The starting design is an antibody Fv, modelled with both of its variable domains resting against a DUF2442 domain-containing protein from Mucilaginibacter sp.

Target sequence: MIIIKSVSFENNNIIVQMSNGKIIETPINYYPNLSKGTKTQMDNYEIKGGGRWIHWEELDEDLSAEGFLSMEKTRH

Starting design: VH: EVQLQQSGPELVKPGASVKVSCKASGYSTTNRILYWVKQSHGKSLEWIGYIDRLVDVTSYNQKFKGKATLTVDKSSSTAFMHLNSLTSEDSAVYYCARFRFAGGELRGYWGQGTSVTVSS VL: DIVLTQSPASLAVSLGQRATISCKASQSLDLNGYGELNWYQQKPGQPPKLLIYAADERQSAIPARFSGSGSGTDFTLNIHPVQEEDAATYYCQQTMDYPLTFGGGTKLEIK

Here is the predicted structure of the unmutated complex.
Amino acid sequence: MIIIKSVSFENNNIIVQMSNGKIIETPINYYPNLSKGTKTQMDNYEIKGGGRWIHWEELDEDLSAEGFLSMEKTRH
Amino acid sequence: EVQLQQSGPELVKPGASVKVSCKASGYSTTNRILYWVKQSHGKSLEWIGYIDRLVDVTSYNQKFKGKATLTVDKSSSTAFMHLNSLTSEDSAVYYCARFRFAGGELRGYWGQGTSVTVSS
Amino acid sequence: DIVLTQSPASLAVSLGQRATISCKASQSLDLNGYGELNWYQQKPGQPPKLLIYAADERQSAIPARFSGSGSGTDFTLNIHPVQEEDAATYYCQQTMDYPLTFGGGTKLEIK
Repeated sequence: MIIIKSVSFENNNIIVQMSNGKIIETPINYYPNLSKGTKTQMDNYEIKGGGRWIHWEELDEDLSAEGFLSMEKTRH
Repeated sequence: EVQLQQSGPELVKPGASVKVSCKASGYSTTNRILYWVKQSHGKSLEWIGYIDRLVDVTSYNQKFKGKATLTVDKSSSTAFMHLNSLTSEDSAVYYCARFRFAGGELRGYWGQGTSVTVSS
Repeated sequence: DIVLTQSPASLAVSLGQRATISCKASQSLDLNGYGELNWYQQKPGQPPKLLIYAADERQSAIPARFSGSGSGTDFTLNIHPVQEEDAATYYCQQTMDYPLTFGGGTKLEIK
């Protein structure tokens, strides 16, 4: 299972480190609830389900490892 | 709030094809992954695959590659599973399902199921 | 593929007693300190209903008489005290690796 190890935010992108060593960078505006947040709110997340989920309770946003891998596949 | 409404039962002959629909109702979701699951009568469940409805990317269980094709029509918020070259082995109830974290917990949403019967 | 073996295949339990359902995996389901195992309840004519995720995390809508435990390859669903509405088939599901797989099911009947 490829899982989420960590995330960071840079230049209106979310930068996701995956357990297979891939780094996925995608515009934050793909995630409306996340992109409405302040920096403090976006930094306040939990990685859940052993790394399969990332969740922002305050922003009501939940993203999955599968979803990030899907975004990577469309980069061609 | 969010419901998955599936198309009605199908009775088809061997060799035919069938297209099962799964329509989301309610507000847009933050998680766009939709799973498809098969349950043969009196048996357990088998994962078929998923589709990411945002970008139309699919992932399949190898067992179902060539048998099932997952698509989405974004204008109608409807996902489809196409099963080809049907045999009696394909007779089952088929479910669509999605999951999300909300309120600090995992929540699952399942369609009501679509019965497919292949009769010779 | 990860094989999940449920036992027993069926059991009958008196009202108010304890039902214990086992799920054994062909390989470890431990991921970063979490057990990658879900439990579902399914009644005839209905889709599966998620009871427990991450081996022991009970969904808030689920009564406290349902509890999950275990780690590694051995997992248990407990129902105590068993009530009439608990008559159903119960499935475990692993979320550790693709393809996602399910146990064979355990049918619970109330005596």

Binder residues carry H: for the heavy chain or L: for the light chain, target residues have no prefix, and numbering runs sequentially along each chain. All structures and outcomes here are computed, with the effect of each substitution inferred from the predicted interface and never measured.

CDR-H3 lies across the target's strands, where H:R100 forms salt bridges with D60 and D62, and H:F101 packs against K48, W53 and H55. CDR-H2 faces a helix, with H:Y50 against E66, H:D52 hydrogen-bonded to S70, and H:V55 and H:V57 further along it. CDR-H1 reaches W53, E61 and E66. The light chain covers I3, G50 and R52, while L:Y98 meets M1 and E66. Each candidate is built on the best design so far, called the parent, and compared with it.

The H:I33L+H:F101W candidate is predicted to bind the target more avidly than the starting design. In CDR-H1, leucine packs against E66 as isoleucine did. In CDR-H3, tryptophan keeps the contacts with K48, W53 and H55 and now packs against D62, in place of a backbone hydrogen bond. Its broader ring plausibly covers this patch better, offsetting lost contacts such as the H:R100 bridge to D62, although the two substitutions are not separated. Both are carried forward.

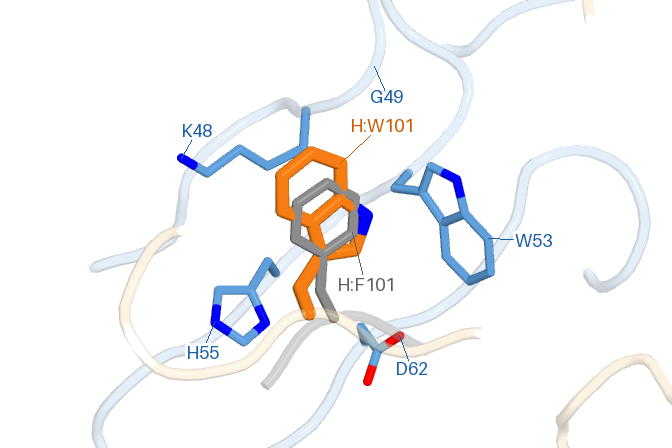
H:F101W beside K48, W53, H55 and D62, with the old side chain in gray, the new one in orange and target residues in blue. The close-ups each come from a single predicted structure, whose polar contacts are dashed; only those that persist from model to model count as bonds in the text.

After H:Y50F+H:W101V, the binder is expected to show a large loss in affinity relative to the parent. No reliable pose emerges, so the new contacts are unknown. Phenylalanine removes the hydroxyl from the ring beside E66, and valine is probably too short to span the patch that tryptophan covers. Either could be responsible.

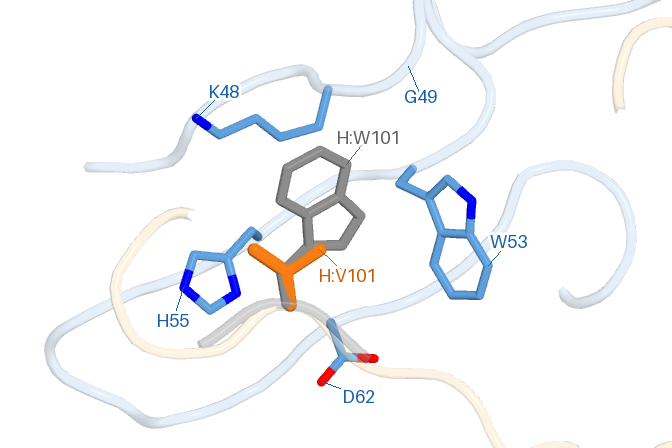
H:W101V with K48, W53, H55 and D62.

H:Y50W+H:R100T leaves the modelled hold on the target much looser. Despite its size, H:W50 only grazes E66 and S70, whereas tyrosine packed against E66. H:T100 hydrogen-bonds to D62 but cannot replace the salt bridge to D60, and H:D52 loses its bond to S70. A short, neutral side chain seems a poor partner for the acidic pair, though the CDR-H2 substitution may share the blame.

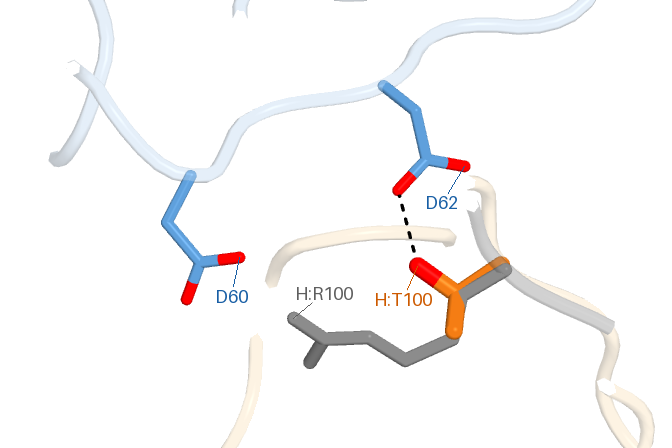
H:R100T with D60 and D62.

The H:R100F+L:L31T candidate should, by prediction, bind far less avidly than the parent. Phenylalanine packs against D62 but offers no charge to D60. In CDR-L1, threonine only brushes I3 and G50, where the longer leucine packed against both and against R52. The hydrogen bonds from L:N32 to the G50 backbone and from H:D52 to S70 also disappear, so both chains give up contacts.

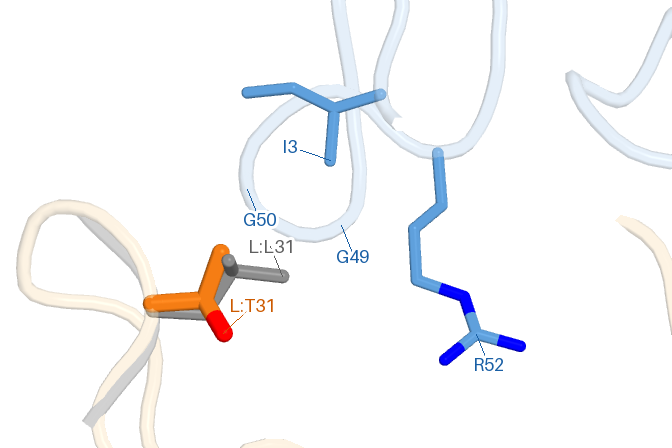
L:L31T with I3, G50 and R52.

After H:R100Y, computed affinity falls far below the parent's. Tyrosine gives up the D60 salt bridge and scarcely reaches D62. H:D52 and H:V55 lose contacts with S70, while new ones appear at Y31 and N33, suggesting a shift in the pose. This single substitution isolates the position: threonine, phenylalanine and tyrosine all lack arginine's positive charge, and that loss is the simplest common explanation.

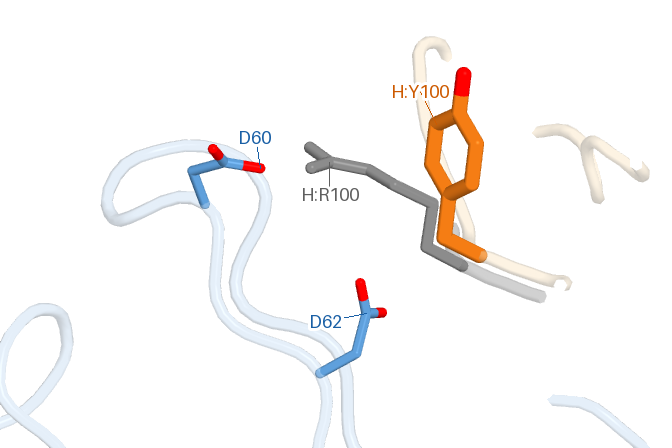
H:R100Y with D60 and D62.

H:F99W+H:W101S leaves the predicted grip far weaker. The complex cannot be placed with confidence. H:F99 made only glancing contact with W53 and D62, and a larger ring there may crowd the loop, while serine removes the broad surface of H:W101. Both candidates with a small residue at H:101 lose a dependable pose, which points to a need for bulk, although each carries a second substitution.

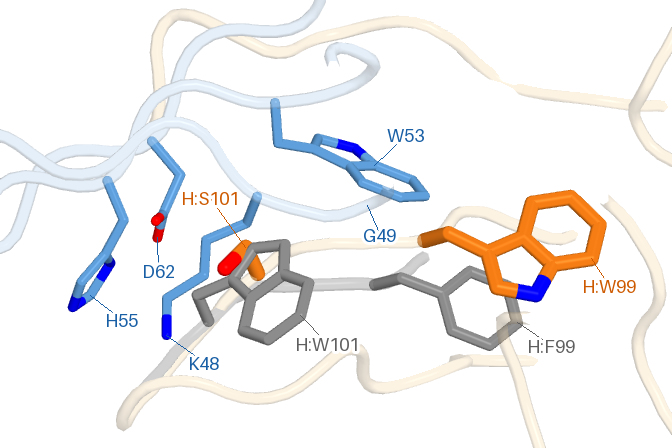
H:F99W+H:W101S with K48, W53, H55 and D62.

The H:D52Y candidate is expected to bind more avidly than the parent. Aspartate hydrogen-bonded to S70 and packed against it, whereas tyrosine lies along the helix against G67, S70 and M71. L:T95 also gains a hydrogen bond to R52. Glycine's lack of a side chain probably leaves room for the ring, and removing a negative charge near E66 may help as well. This candidate becomes the parent.

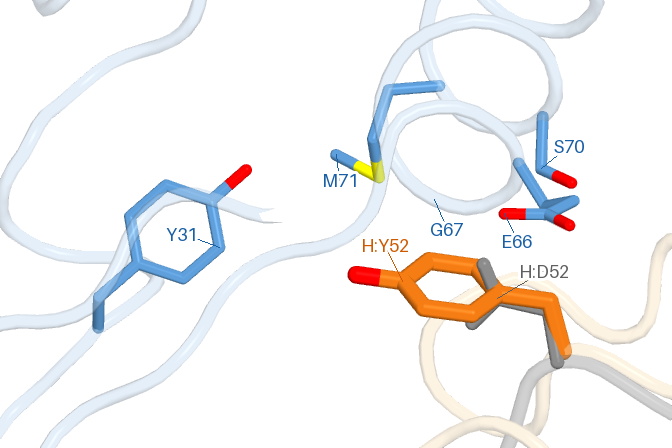
H:D52Y with E66, G67, S70 and M71.

After H:L33I+H:Y35F, the binder shows a predicted loss in affinity. The restored isoleucine still packs against E66. H:Y35 touched E66 only lightly, but phenylalanine makes no consistent contact at all, and the L:T95 bond to R52 is lost. The missing hydroxyl may matter among these charged residues, or leucine may fit better than isoleucine. The parent keeps both of its residues.

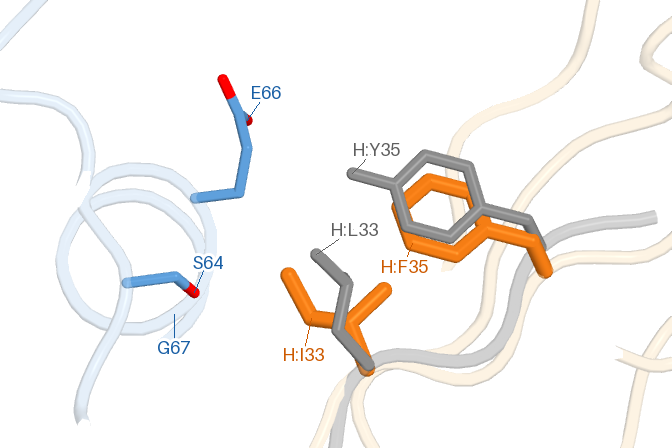
H:L33I+H:Y35F with S64, E66 and G67.

H:V57A leaves the computed hold about as it was. Alanine retains the packing against S70 but no longer reaches K73, and the H:G104 backbone bond to E57 drops out. Neither contact appears to contribute much. With no gain, valine stays.

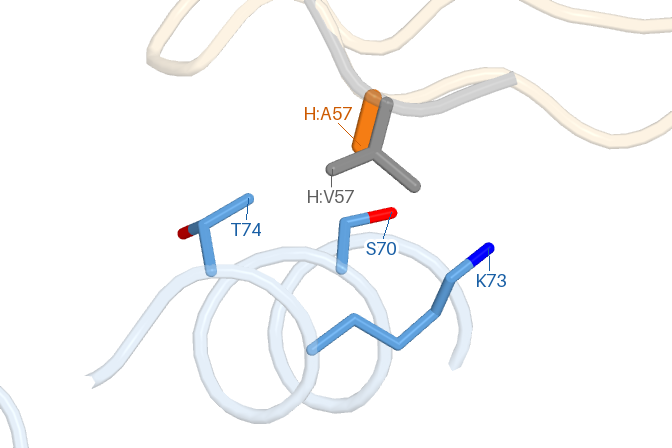
H:V57A with S70, K73 and T74.

The H:L54I+L:Y98H candidate is predicted to bind much less avidly than the parent. In CDR-H2, isoleucine packs against Y30 and Y31 instead of M71. In CDR-L3, histidine preserves the hydrogen bond and packing with E66 but loses M1, and hydrogen bonds rearrange elsewhere. Each substitution gives up a methionine contact, which may be costly, but these modest changes do not fully explain so large a decline.

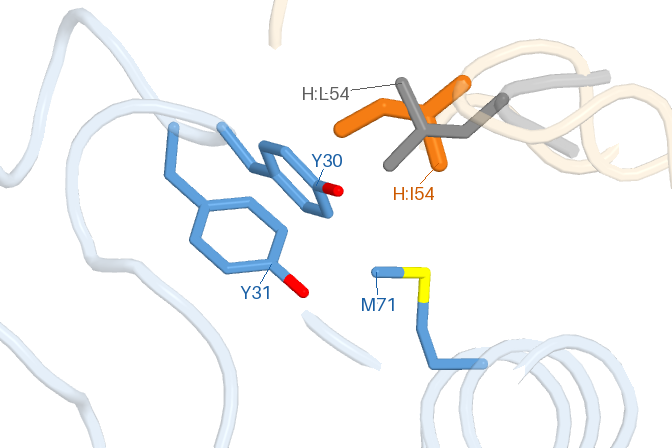
H:L54I with Y30, Y31 and M71.

After H:V55T, the binder is expected to roughly match the parent in affinity. Threonine has nearly the shape of valine, keeps its packing against S70, M71 and T74, and adds a hydrogen bond to S70. However, H:Y52 loses its packing against S70 and M71, so the new bond may simply be traded for existing contacts. The substitution is not kept.

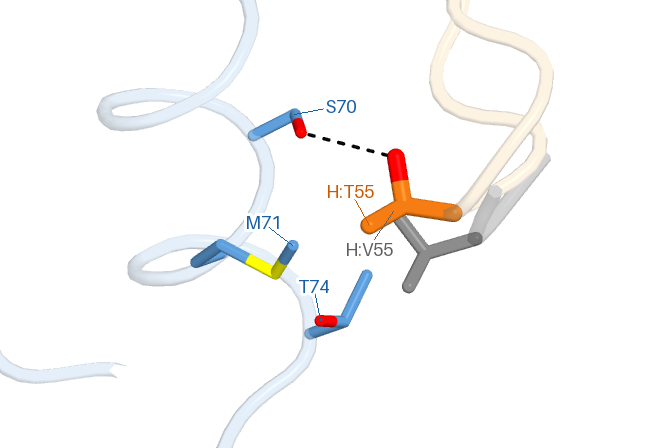
H:V55T with S70, M71 and T74.

H:A102R+L:M96E leaves the predicted hold on the target tighter. Alanine in CDR-H3 only skimmed H55 and E57, whereas arginine forms salt bridges with E57 and D60 and hydrogen-bonds to the E57 backbone. H:W101 also gains a backbone bond to D62, and H:L106 packs against W53. In CDR-L3, L:96 makes slight contact with M1 both before and after. The contacts suggest that another positive charge suits this acidic stretch, and both substitutions pass into the new parent.

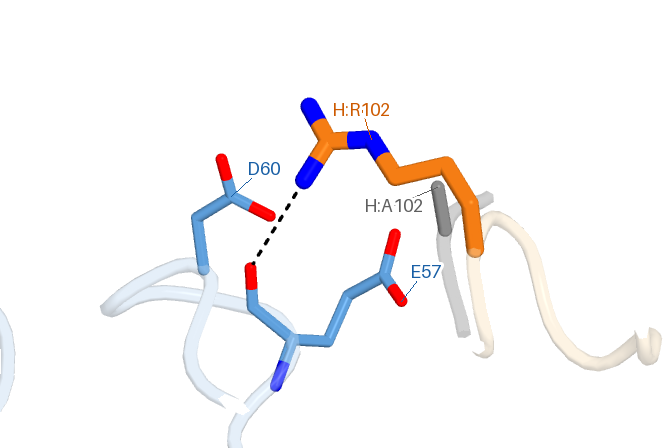
H:A102R with E57 and D60.

The H:Y35A+L:E36D candidate should bind far less avidly, according to the prediction. It yields no trustworthy pose. In the current parent both positions engage R52, H:Y35 through a hydrogen bond and L:E36 through a salt bridge. Alanine cannot make that bond, and aspartate keeps the charge with a shorter reach. Together they probably leave R52 poorly paired, though their separate costs are unknown.

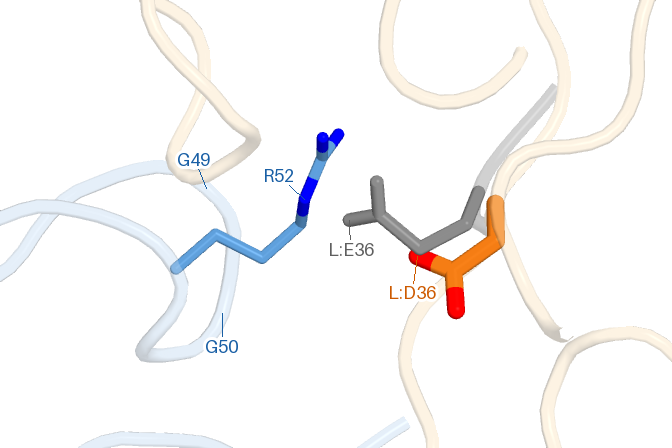
L:E36D, laid onto the parent's pose, with G49, G50 and R52.

After H:T29N+H:G104S, modelled affinity is about level with the parent's. Like the residues they replace, H:N29 only brushes N33 and E61, and H:S104 only brushes K48 and E57. H:R102 loses its bonds to E57 without evident penalty, so its remaining bridge to D60 may be the more important contact. The parent is unchanged.

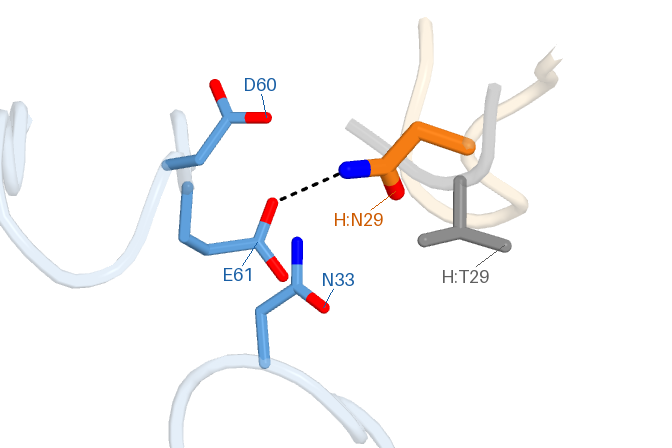
H:T29N with N33, D60 and E61.

L:E96M leaves the expected hold essentially as it was. Methionine, like glutamate, hardly touches M1, and the loss of a few other contacts, including the L:D97 bond to the M1 backbone, has no clear cost. Because this reversion keeps H:R102, it assigns the earlier paired gain mainly to H:A102R. Glutamate remains, as the reversion offers no improvement.

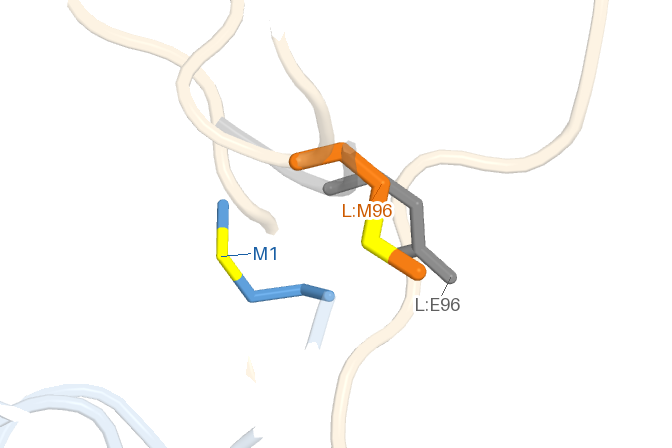
L:E96M with M1.

The H:S28T+H:G103S candidate is predicted to bind about as well as the parent. Neither serine nor threonine at H:28 has a lasting contact with the target. H:103 bonds to E57 through its backbone, which serine can do as well as glycine, and the loss of H:L106 packing against W53 seems tolerated. Neither substitution is adopted.

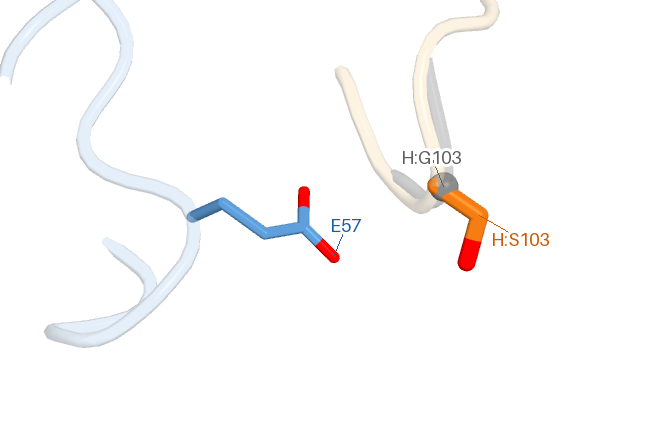
H:G103S with E57.

After H:T29N alone, the binder shows approximate parity with the parent in computed affinity. Asparagine now hydrogen-bonds to N33 and packs against it, where threonine made only light contact with N33 and E61. The bond is absent when the same substitution accompanies H:G104S, so it may be too marginal to add much. Threonine is retained.

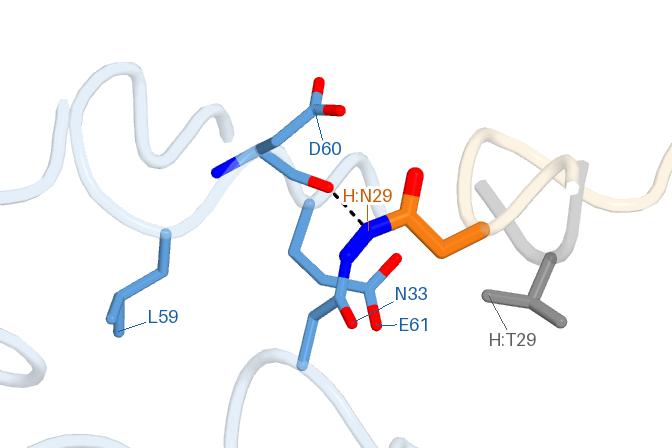
H:T29N with N33, D60 and E61.

The best design overall therefore carries H:I33L+H:D52Y+H:F101W+H:A102R+L:M96E. It has a confidently modelled interface and is predicted to bind far more strongly than the starting design.

Final design: VH: EVQLQQSGPELVKPGASVKVSCKASGYSTTNRLLYWVKQSHGKSLEWIGYIYRLVDVTSYNQKFKGKATLTVDKSSSTAFMHLNSLTSEDSAVYYCARFRWRGGELRGYWGQGTSVTVSS VL: DIVLTQSPASLAVSLGQRATISCKASQSLDLNGYGELNWYQQKPGQPPKLLIYAADERQSAIPARFSGSGSGTDFTLNIHPVQEEDAATYYCQQTEDYPLTFGGGTKLEIK

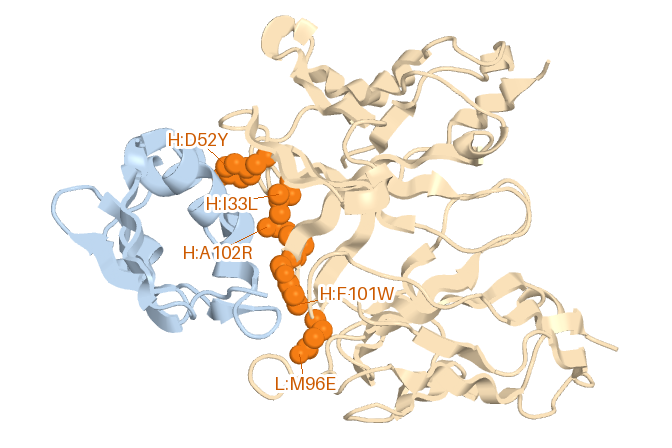
The final complex, with the target in pale blue, the binder in pale orange and the side chains that differ from the start as orange spheres.

Against this target, the predictions favor a CDR-H3 with a large aromatic residue between two long, positive side chains. H:R100 and H:R102 pair with the acidic surface around E57 and D60, while H:W101 covers K48, W53, H55 and D62. On the helix, they favor tyrosine over aspartate at H:52, against G67, S70 and M71. These preferences are clearest for H:52, H:100 and H:102, whose effects can be isolated.

Paired substitutions give less direct support for keeping H:Y35 and L:E36 as polar partners long enough to reach R52, H:Y50 and L:Y98 as aromatic contacts for E66, and the leucines L:L31 and H:L54 against I3 and M71. The changes to avoid are removing the charge at H:100, shrinking H:101 and shortening the partners of R52. Positions H:28, H:29, H:55, H:57, H:103, H:104 and L:96 tolerate the substitutions tried, but even an added hydrogen bond at H:29 or H:55 brings no predicted gain in affinity.